Q: The target is a DUF721 domain-containing protein from Actinomycetota: MKKQKGPERINIEENSLGINFKKSEQIKNYFNKSSYPWKNDIVTGPLVNNVFIIYVNSKRLQDVIELESLKIINNIEKKLGFSVNSILVQLQNNQQK

The starting design is a 63-residue minibinder: SNYSKAERKEIRKKLRIAKRLRQRYKDMKAKIDDENSDEYKSLSRKIFFLQIVIDLYKEKLAQ

Predicted structure:
């Protein structure tokens, strides 16, 4: 089909959405190598418009990460060399009980 | 609404792009036989991330 586009159009569309898959993977790897006691209790999401998304399965962990978010951002920026504006922590399991 | 008329139009445009791109990655993944390949795993992560973006834009439009 003449409208099918190669990698350049895919990159343009990804950029228009503000998604950075490479940086998202770098942040995932940063957490995997980190000393955070909760590093195995999170699911890392994408970096979208410099907002990094983390999924947690408990409210207590959500509160812990939100409280520490500025320190985490500073550590990411120092280690990886790019800016992160904020961390959005979402409760992955919204089921009662 | 938290968004102007022009802002909502832009969000709807981005939502359409995100849905189209997610489907394109799904179609590409469907052509790969080896589910353990790096290519298959990379596409799966991109599909997952694009669904997150779709949900974020839907939430913005619901406000």
């Amino acid at each position: 089909m003449k409208k099918q586009k190669g990698p350049e159009r895919i990159n343009i569309e990804e950029n228009s959405l503000g998604i950075n898959f490479k940086k998202s993977e770098q942040i995932k790897n940063y957490f995997n190598k980190s000393s955070y006691p909760w590093k195995n209790d999170i699911v890392t999401g994408p970096l979208v418009n410099n907002v990094f998304i983390i999924y947690v399965n408990s409210k207590r962990l959500q509160d812990v990460i939100e409280l520490e978010s500025l320190k985490i951002i500073n550590n990411i920026e120092k280690k990886l060399g790019f800016s992160v504006n904020s961390i959005l922590v979402q409760l992955q399991n919204n089921q009662q009980k | 609404s938290n968004y102007s008329k022009a802002e909502r139009k832009e969000i709807r445009k981005k939502l359409r792009i995100a849905k189209r791109l997610r489907q394109r990655y799904k179609d590409m993944k469907a052509k790969i036989d080896d589910e353990n390949s790096d290519e298959y795993k990379s596409l799966s992560r991109k599909i997952f991330f694009l669904q997150i973006v779709i949900d974020l834009y839907k939430e913005k439009l619901a406000q």

Where do they meet?

A: All structures and binding effects discussed here come from computation, not measurement. The binder's first helix lies against target Ile10, Glu13, Glu14 and Leu17, near Arg9. Its second helix covers target Ile19, Phe21, Ser24 and Glu25, and reaches the strand residues Gly45, Pro46 and Tyr55. The starting design is the current lead until a candidate outdoes it.

Q: What does I17Q/I52E/Y57V do?

A: Predicted binding is greatly reduced, and no reliable pose emerges. Binder Ile17 rests against target Glu13 and Leu17, Ile52 against Pro46 and Tyr55, and Tyr57 only grazes Leu17. Polar replacements for the isoleucines may spoil that packing, but no single change can be blamed.

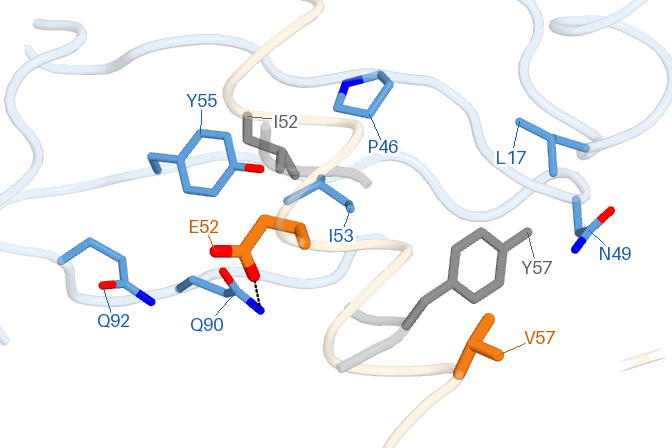
I52E and Y57V near target Leu17, Pro46 and Tyr55, with old side chains gray, new ones orange and target residues blue. Each close-up shows one of several predicted models, with close polar atoms joined by dashes; the description keeps to bonds found in a majority of the models.

Q: And I17L?

A: Predicted binding is essentially unchanged. Leucine meets the same target residues, Glu13 and Leu17, so either branched hydrocarbon seems to fit. The lead keeps isoleucine.

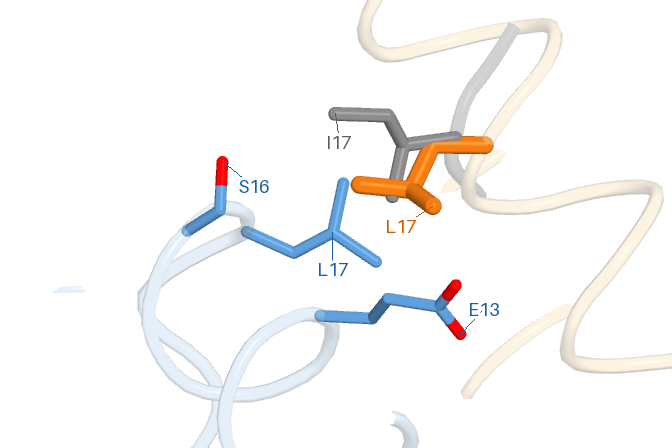
I17L beside target Glu13, Ser16 and Leu17.

Q: How does L21A/K46R/L50E fare?

A: The modelled interaction gets much weaker, leaving the pose uncertain. In the lead, Leu21 touches target Ile10, Glu13 and Glu14, Lys46 touches Phe21, and Leu50 touches Ile19 and Phe21. Shrinking one leucine and charging the other plausibly strips away nonpolar contact, though the effects cannot be separated.

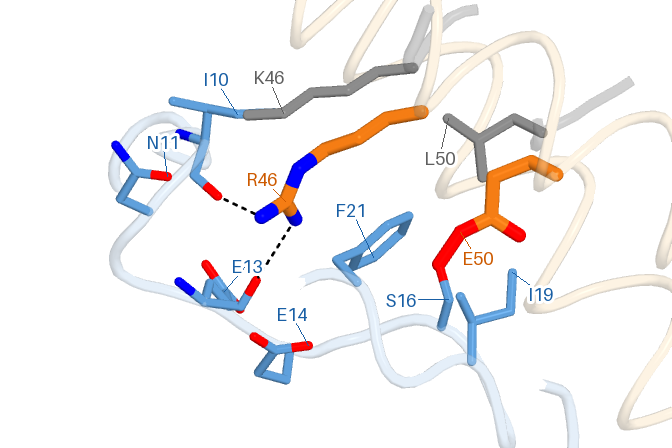
L50E and K46R with target Glu14, Ile19 and Phe21.

Q: What about D38E/I47V/K58E?

A: This is predicted to be harmless, but brings no gain and is not kept. These second-helix positions have no lasting contact with the target before or after.

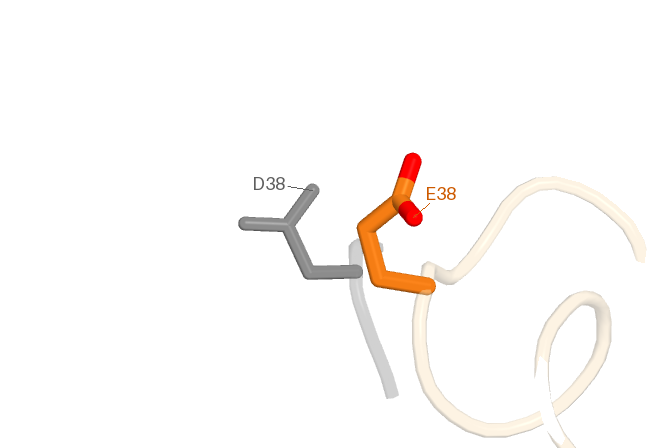
D38E, with no target residue near enough to draw.

Q: What follows from A18E?

A: It is expected to reduce affinity sharply, with no dependable pose. Binder Ala18 sits against target Leu17, where a longer, charged side chain probably finds neither room nor a suitable partner.

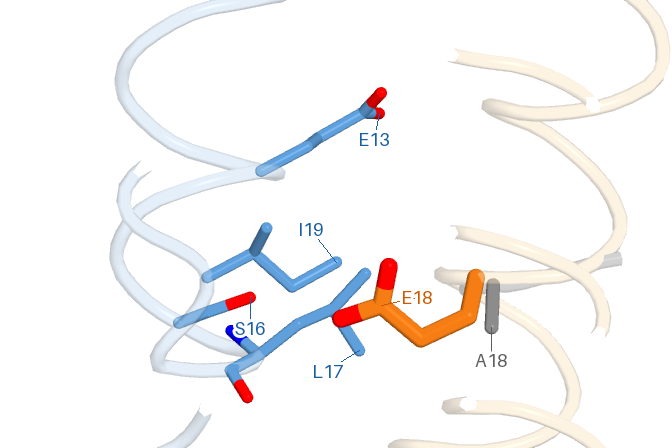
A18E laid onto the earlier design's pose, near target Glu13, Ser16, Leu17 and Ile19.

Q: And R24K/R45Q/L56M?

A: Predicted binding is greatly improved, and this becomes the current lead. Binder Lys24 keeps the arginine's salt bridge to target Glu13 and stays near the like-charged Arg9, but it loses contact with Ile10, as does binder Tyr25. Gln45 trades a salt bridge with target Glu25 for a hydrogen bond to Lys28. Met56 brushes target Val48 and Ile53, where leucine brushed Ile53 and Gln90. These contacts do not reveal which change matters most.

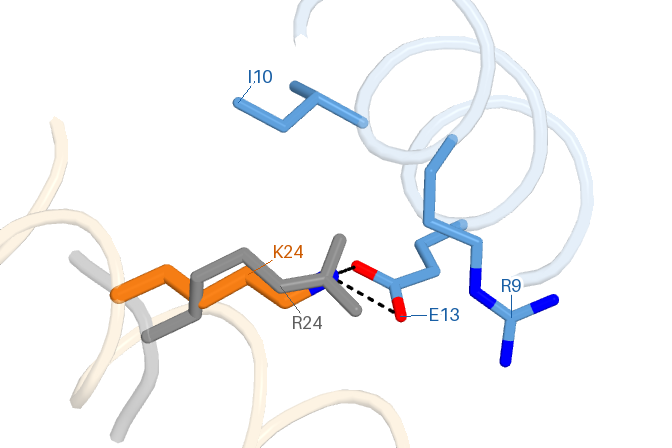
R24K near target Arg9, Ile10 and Glu13.

Q: What does Y25I/K46G/I52L do to that lead?

A: It is predicted to weaken binding severely, and the pose becomes unreliable. Isoleucine cannot make Tyr25's hydrogen bond to target Glu14, glycine lacks the side chain Lys46 lays against Phe21, and leucine alters the shape facing Pro46 and Tyr55. Glycine may also loosen the helix. Any of these could contribute.

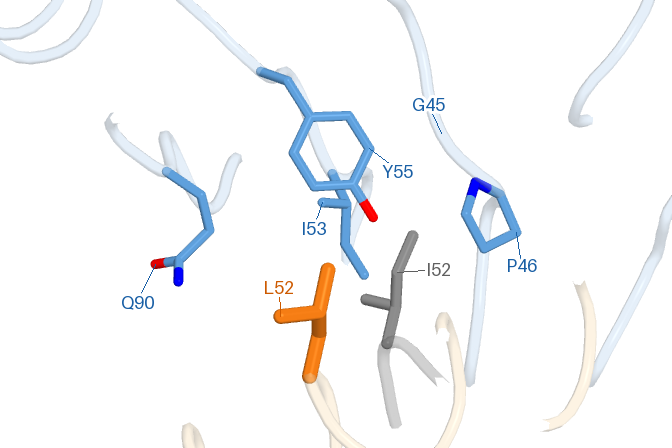
I52L beside target Gly45, Pro46, Ile53 and Tyr55.

Q: How about L50K?

A: The modelled interaction gets weaker. Lysine forms a salt bridge with target Glu14 and touches Leu17 and Ile19, but gives up leucine's contact with Phe21. Binder Gln45 also shifts its hydrogen bond from target Lys28 to Glu25. The new ion pair apparently does not repay placing a charge in this oily patch.

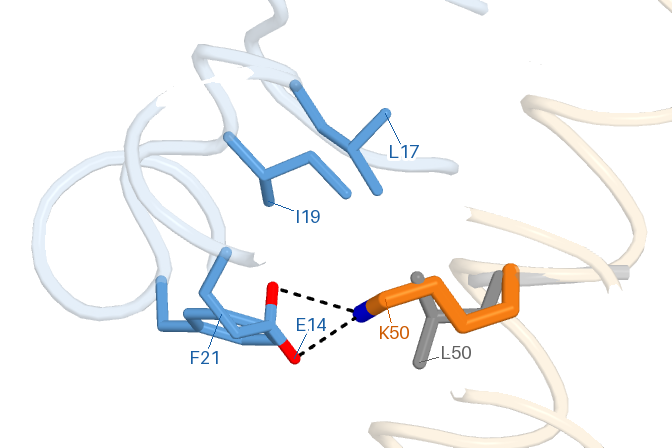
L50K among target Glu14, Leu17, Ile19 and Phe21.

Q: And Q45A?

A: That is predicted to be harmful. Alanine loses the hydrogen bond to target Lys28 and makes no steady contact of its own, although binder Tyr25 regains Ile10. This suggests that glutamine's polar reach is useful here, and it stays.

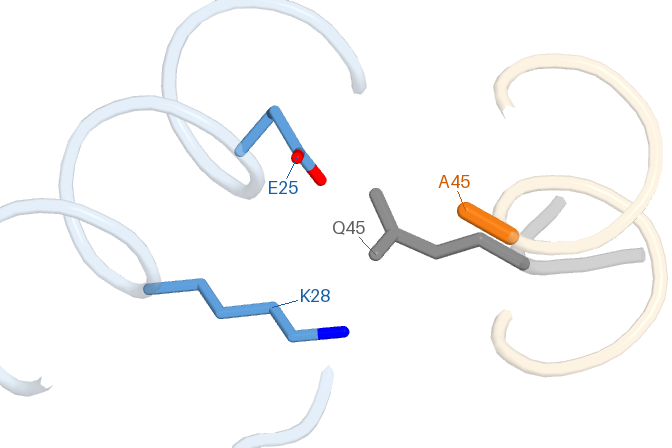
Q45A near target Glu25 and Lys28.

Q: What happens with V53M?

A: Expected affinity stays about level. Methionine keeps valine's contact with target Ile19 and adds Val48, and binder Tyr57 settles against Leu17, but binder Leu50 loses Ile19. Gains and losses may cancel, and valine remains.

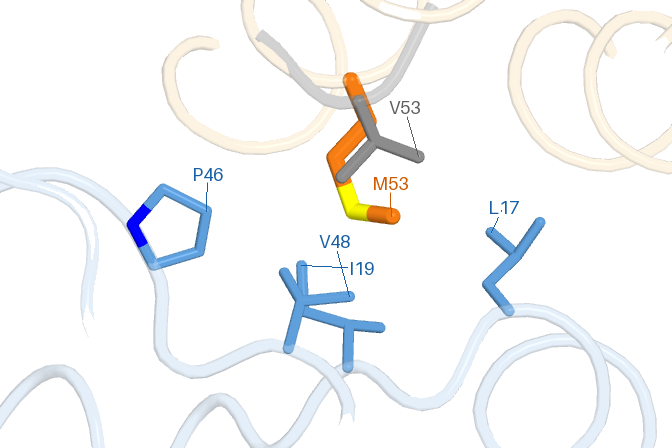
V53M with target Leu17, Ile19, Pro46 and Val48.

Q: And Y25F?

A: Predicted binding hardly moves. Without the hydroxyl, the hydrogen bond to target Glu14 disappears, while the ring lies against Ile10 and Phe21. Binder Leu21 loses Glu14, and Leu50 and Val53 lose Ile19. The hydrogen bond seems dispensable when the ring finds packing, but the lead keeps tyrosine.

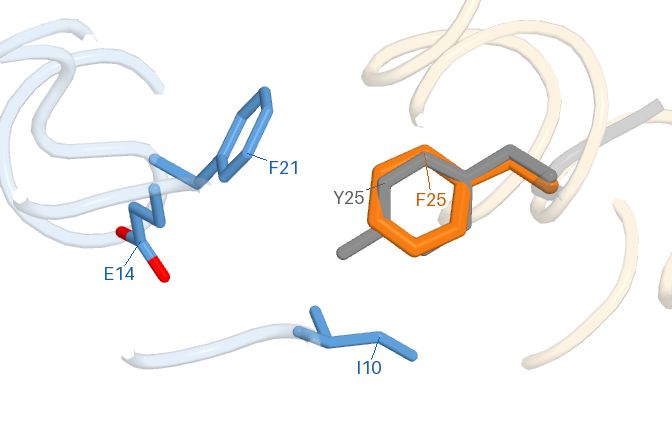
Y25F beside target Ile10, Glu14 and Phe21.

Q: What does I17E do?

A: It is expected to reduce affinity. Glutamate hydrogen-bonds to target Ser16 but abandons isoleucine's contacts with Glu13 and Leu17, and binder Arg20 loses its salt bridge to Glu13. New contacts elsewhere, including binder Lys14 with Ser16 and Met28 with Ile10, apparently fall short. Since leucine is tolerated, nonpolar bulk probably suits this spot better than an acid beside the acidic Glu13.

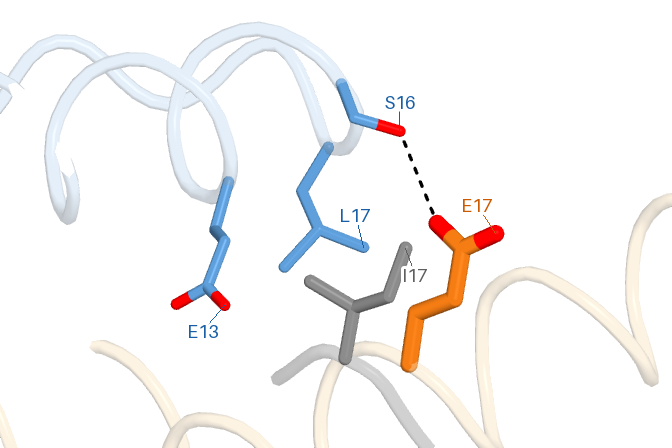
I17E near target Glu13, Ser16 and Leu17.

Q: How does F49Y compare?

A: It is predicted to strengthen binding, and joins the current lead. Tyrosine meets the same target residues as phenylalanine, namely Phe21, Ser24, Gly45 and Pro46, while binder Tyr25 gains contact with Ile10. The hydroxyl may suit the partly polar surroundings, but no hydrogen bond appears for it, so the cause is unclear.

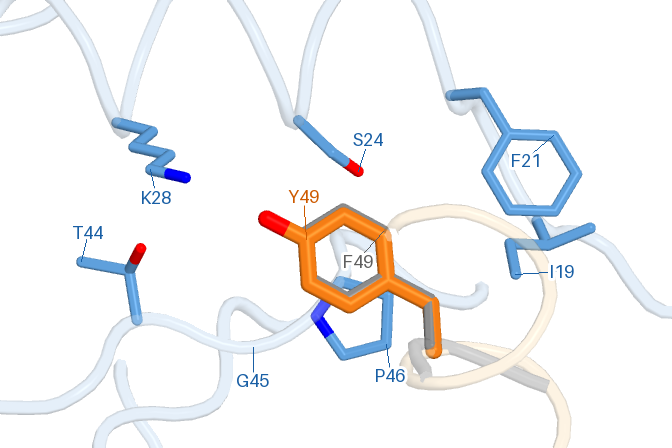
F49Y with target Phe21, Ser24, Gly45 and Pro46.

Q: What about K24A/Y25F/Y57H?

A: The modelled interaction is about as strong as before, so the lead stands. Ala24 loses the salt bridge to target Glu13 but also removes a positive charge near Arg9, which may offset the loss. Phe25 keeps Ile10 and Phe21 without the bond to Glu14, and His57 gives up a marginal touch on Leu17.

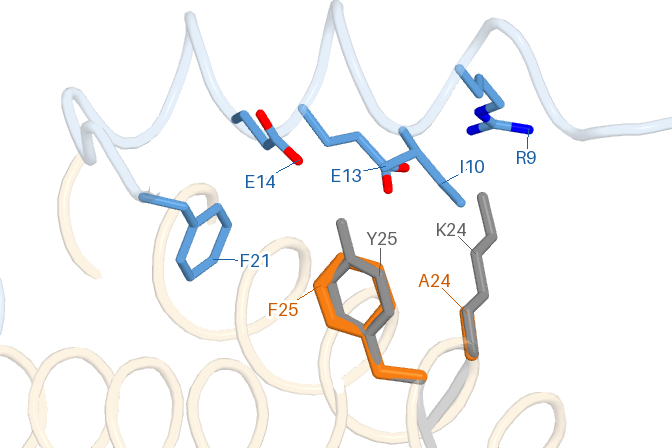
Y25F and K24A near target Arg9, Ile10, Glu13, Glu14 and Phe21.

Q: And I17K/R20Y/I52D?

A: Predicted binding is reduced by a wide margin. Binder Lys17 retains target Leu17 but not Glu13. Tyr20 makes no steady contact, and the salt bridges from positions 20 and 24 to Glu13 vanish, as does binder Lys14's hydrogen bond to the Ser16 backbone. Asp52 still meets target Pro46 and Tyr55, but sets a charge against their rings. Lost ion pairs and poorer packing could both be responsible.

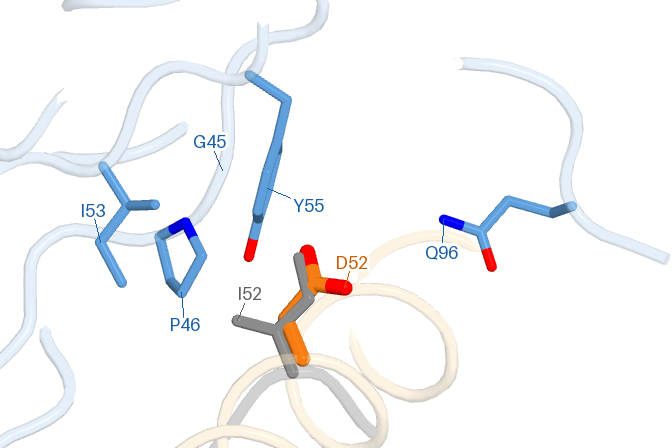
I52D beside target Gly45, Pro46, Ile53 and Tyr55.

Q: What comes of K24R/S44K/Y57L?

A: The combination is predicted to be roughly neutral and is not adopted. Arg24 keeps the bridge to target Glu13, remains near Arg9 and adds Ile10, while binder Lys14 loses its bond to Ser16 and Leu21 loses Glu13. Neither Lys44 nor Leu57 engages the target. Arginine's return at no net cost hints that R24K was not the main source of the earlier gain.

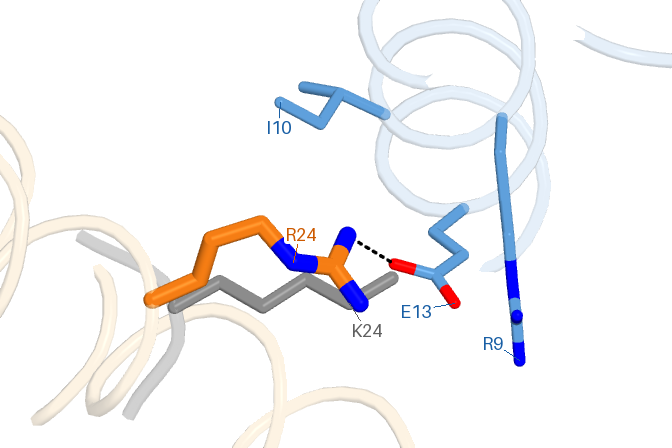
K24R near target Arg9, Ile10 and Glu13.

Q: Which design is best overall?

A: The one carrying R24K/R45Q/F49Y/L56M, which is expected to enhance affinity greatly over the start and has a confidently modelled interface: SNYSKAERKEIRKKLRIAKRLRQKYKDMKAKIDDENSDEYKSLSQKIFYLQIVIDMYKEKLAQ

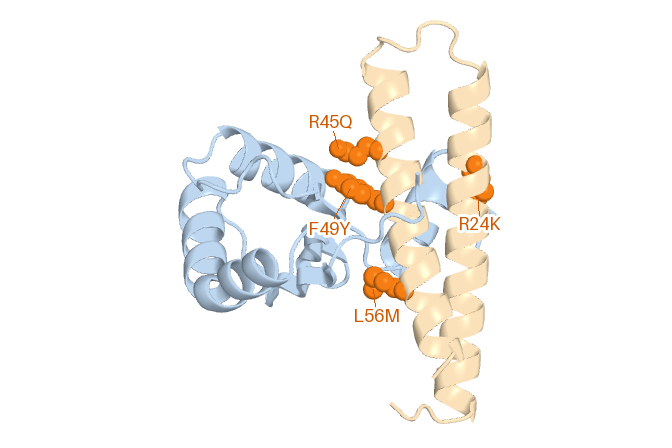
The whole final complex, with the target pale blue, the binder pale orange and side chains that differ from the start as orange spheres.

Q: So what does this target want from a binder?

A: The predictions favor nonpolar packing from both helices, edged with polar contacts. Against target Leu17, they favor isoleucine or leucine at binder position 17 and a small alanine at 18. Leu21 and an aromatic ring at 25 cover target Ile10. Around target Phe21, tyrosine is preferred to phenylalanine at 49, and leucine to lysine at 50. Ile52 against target Pro46 and Tyr55 looks worth keeping, as do Leu21, Lys46 and Arg20 with its salt bridge to Glu13, though these are only ever changed in combinations.

Glutamine outperforms alanine at binder position 45, although its bond to target Lys28 is not evident in the final model. Met56 touches target Ile53, but its own contribution is unresolved. Positions 24, 53 and 57 appear more forgiving.

The main thing to avoid is charge in the nonpolar patches: glutamate at 17 or 18 and lysine at 50 are each predicted to weaken binding, even where a new hydrogen bond or salt bridge forms.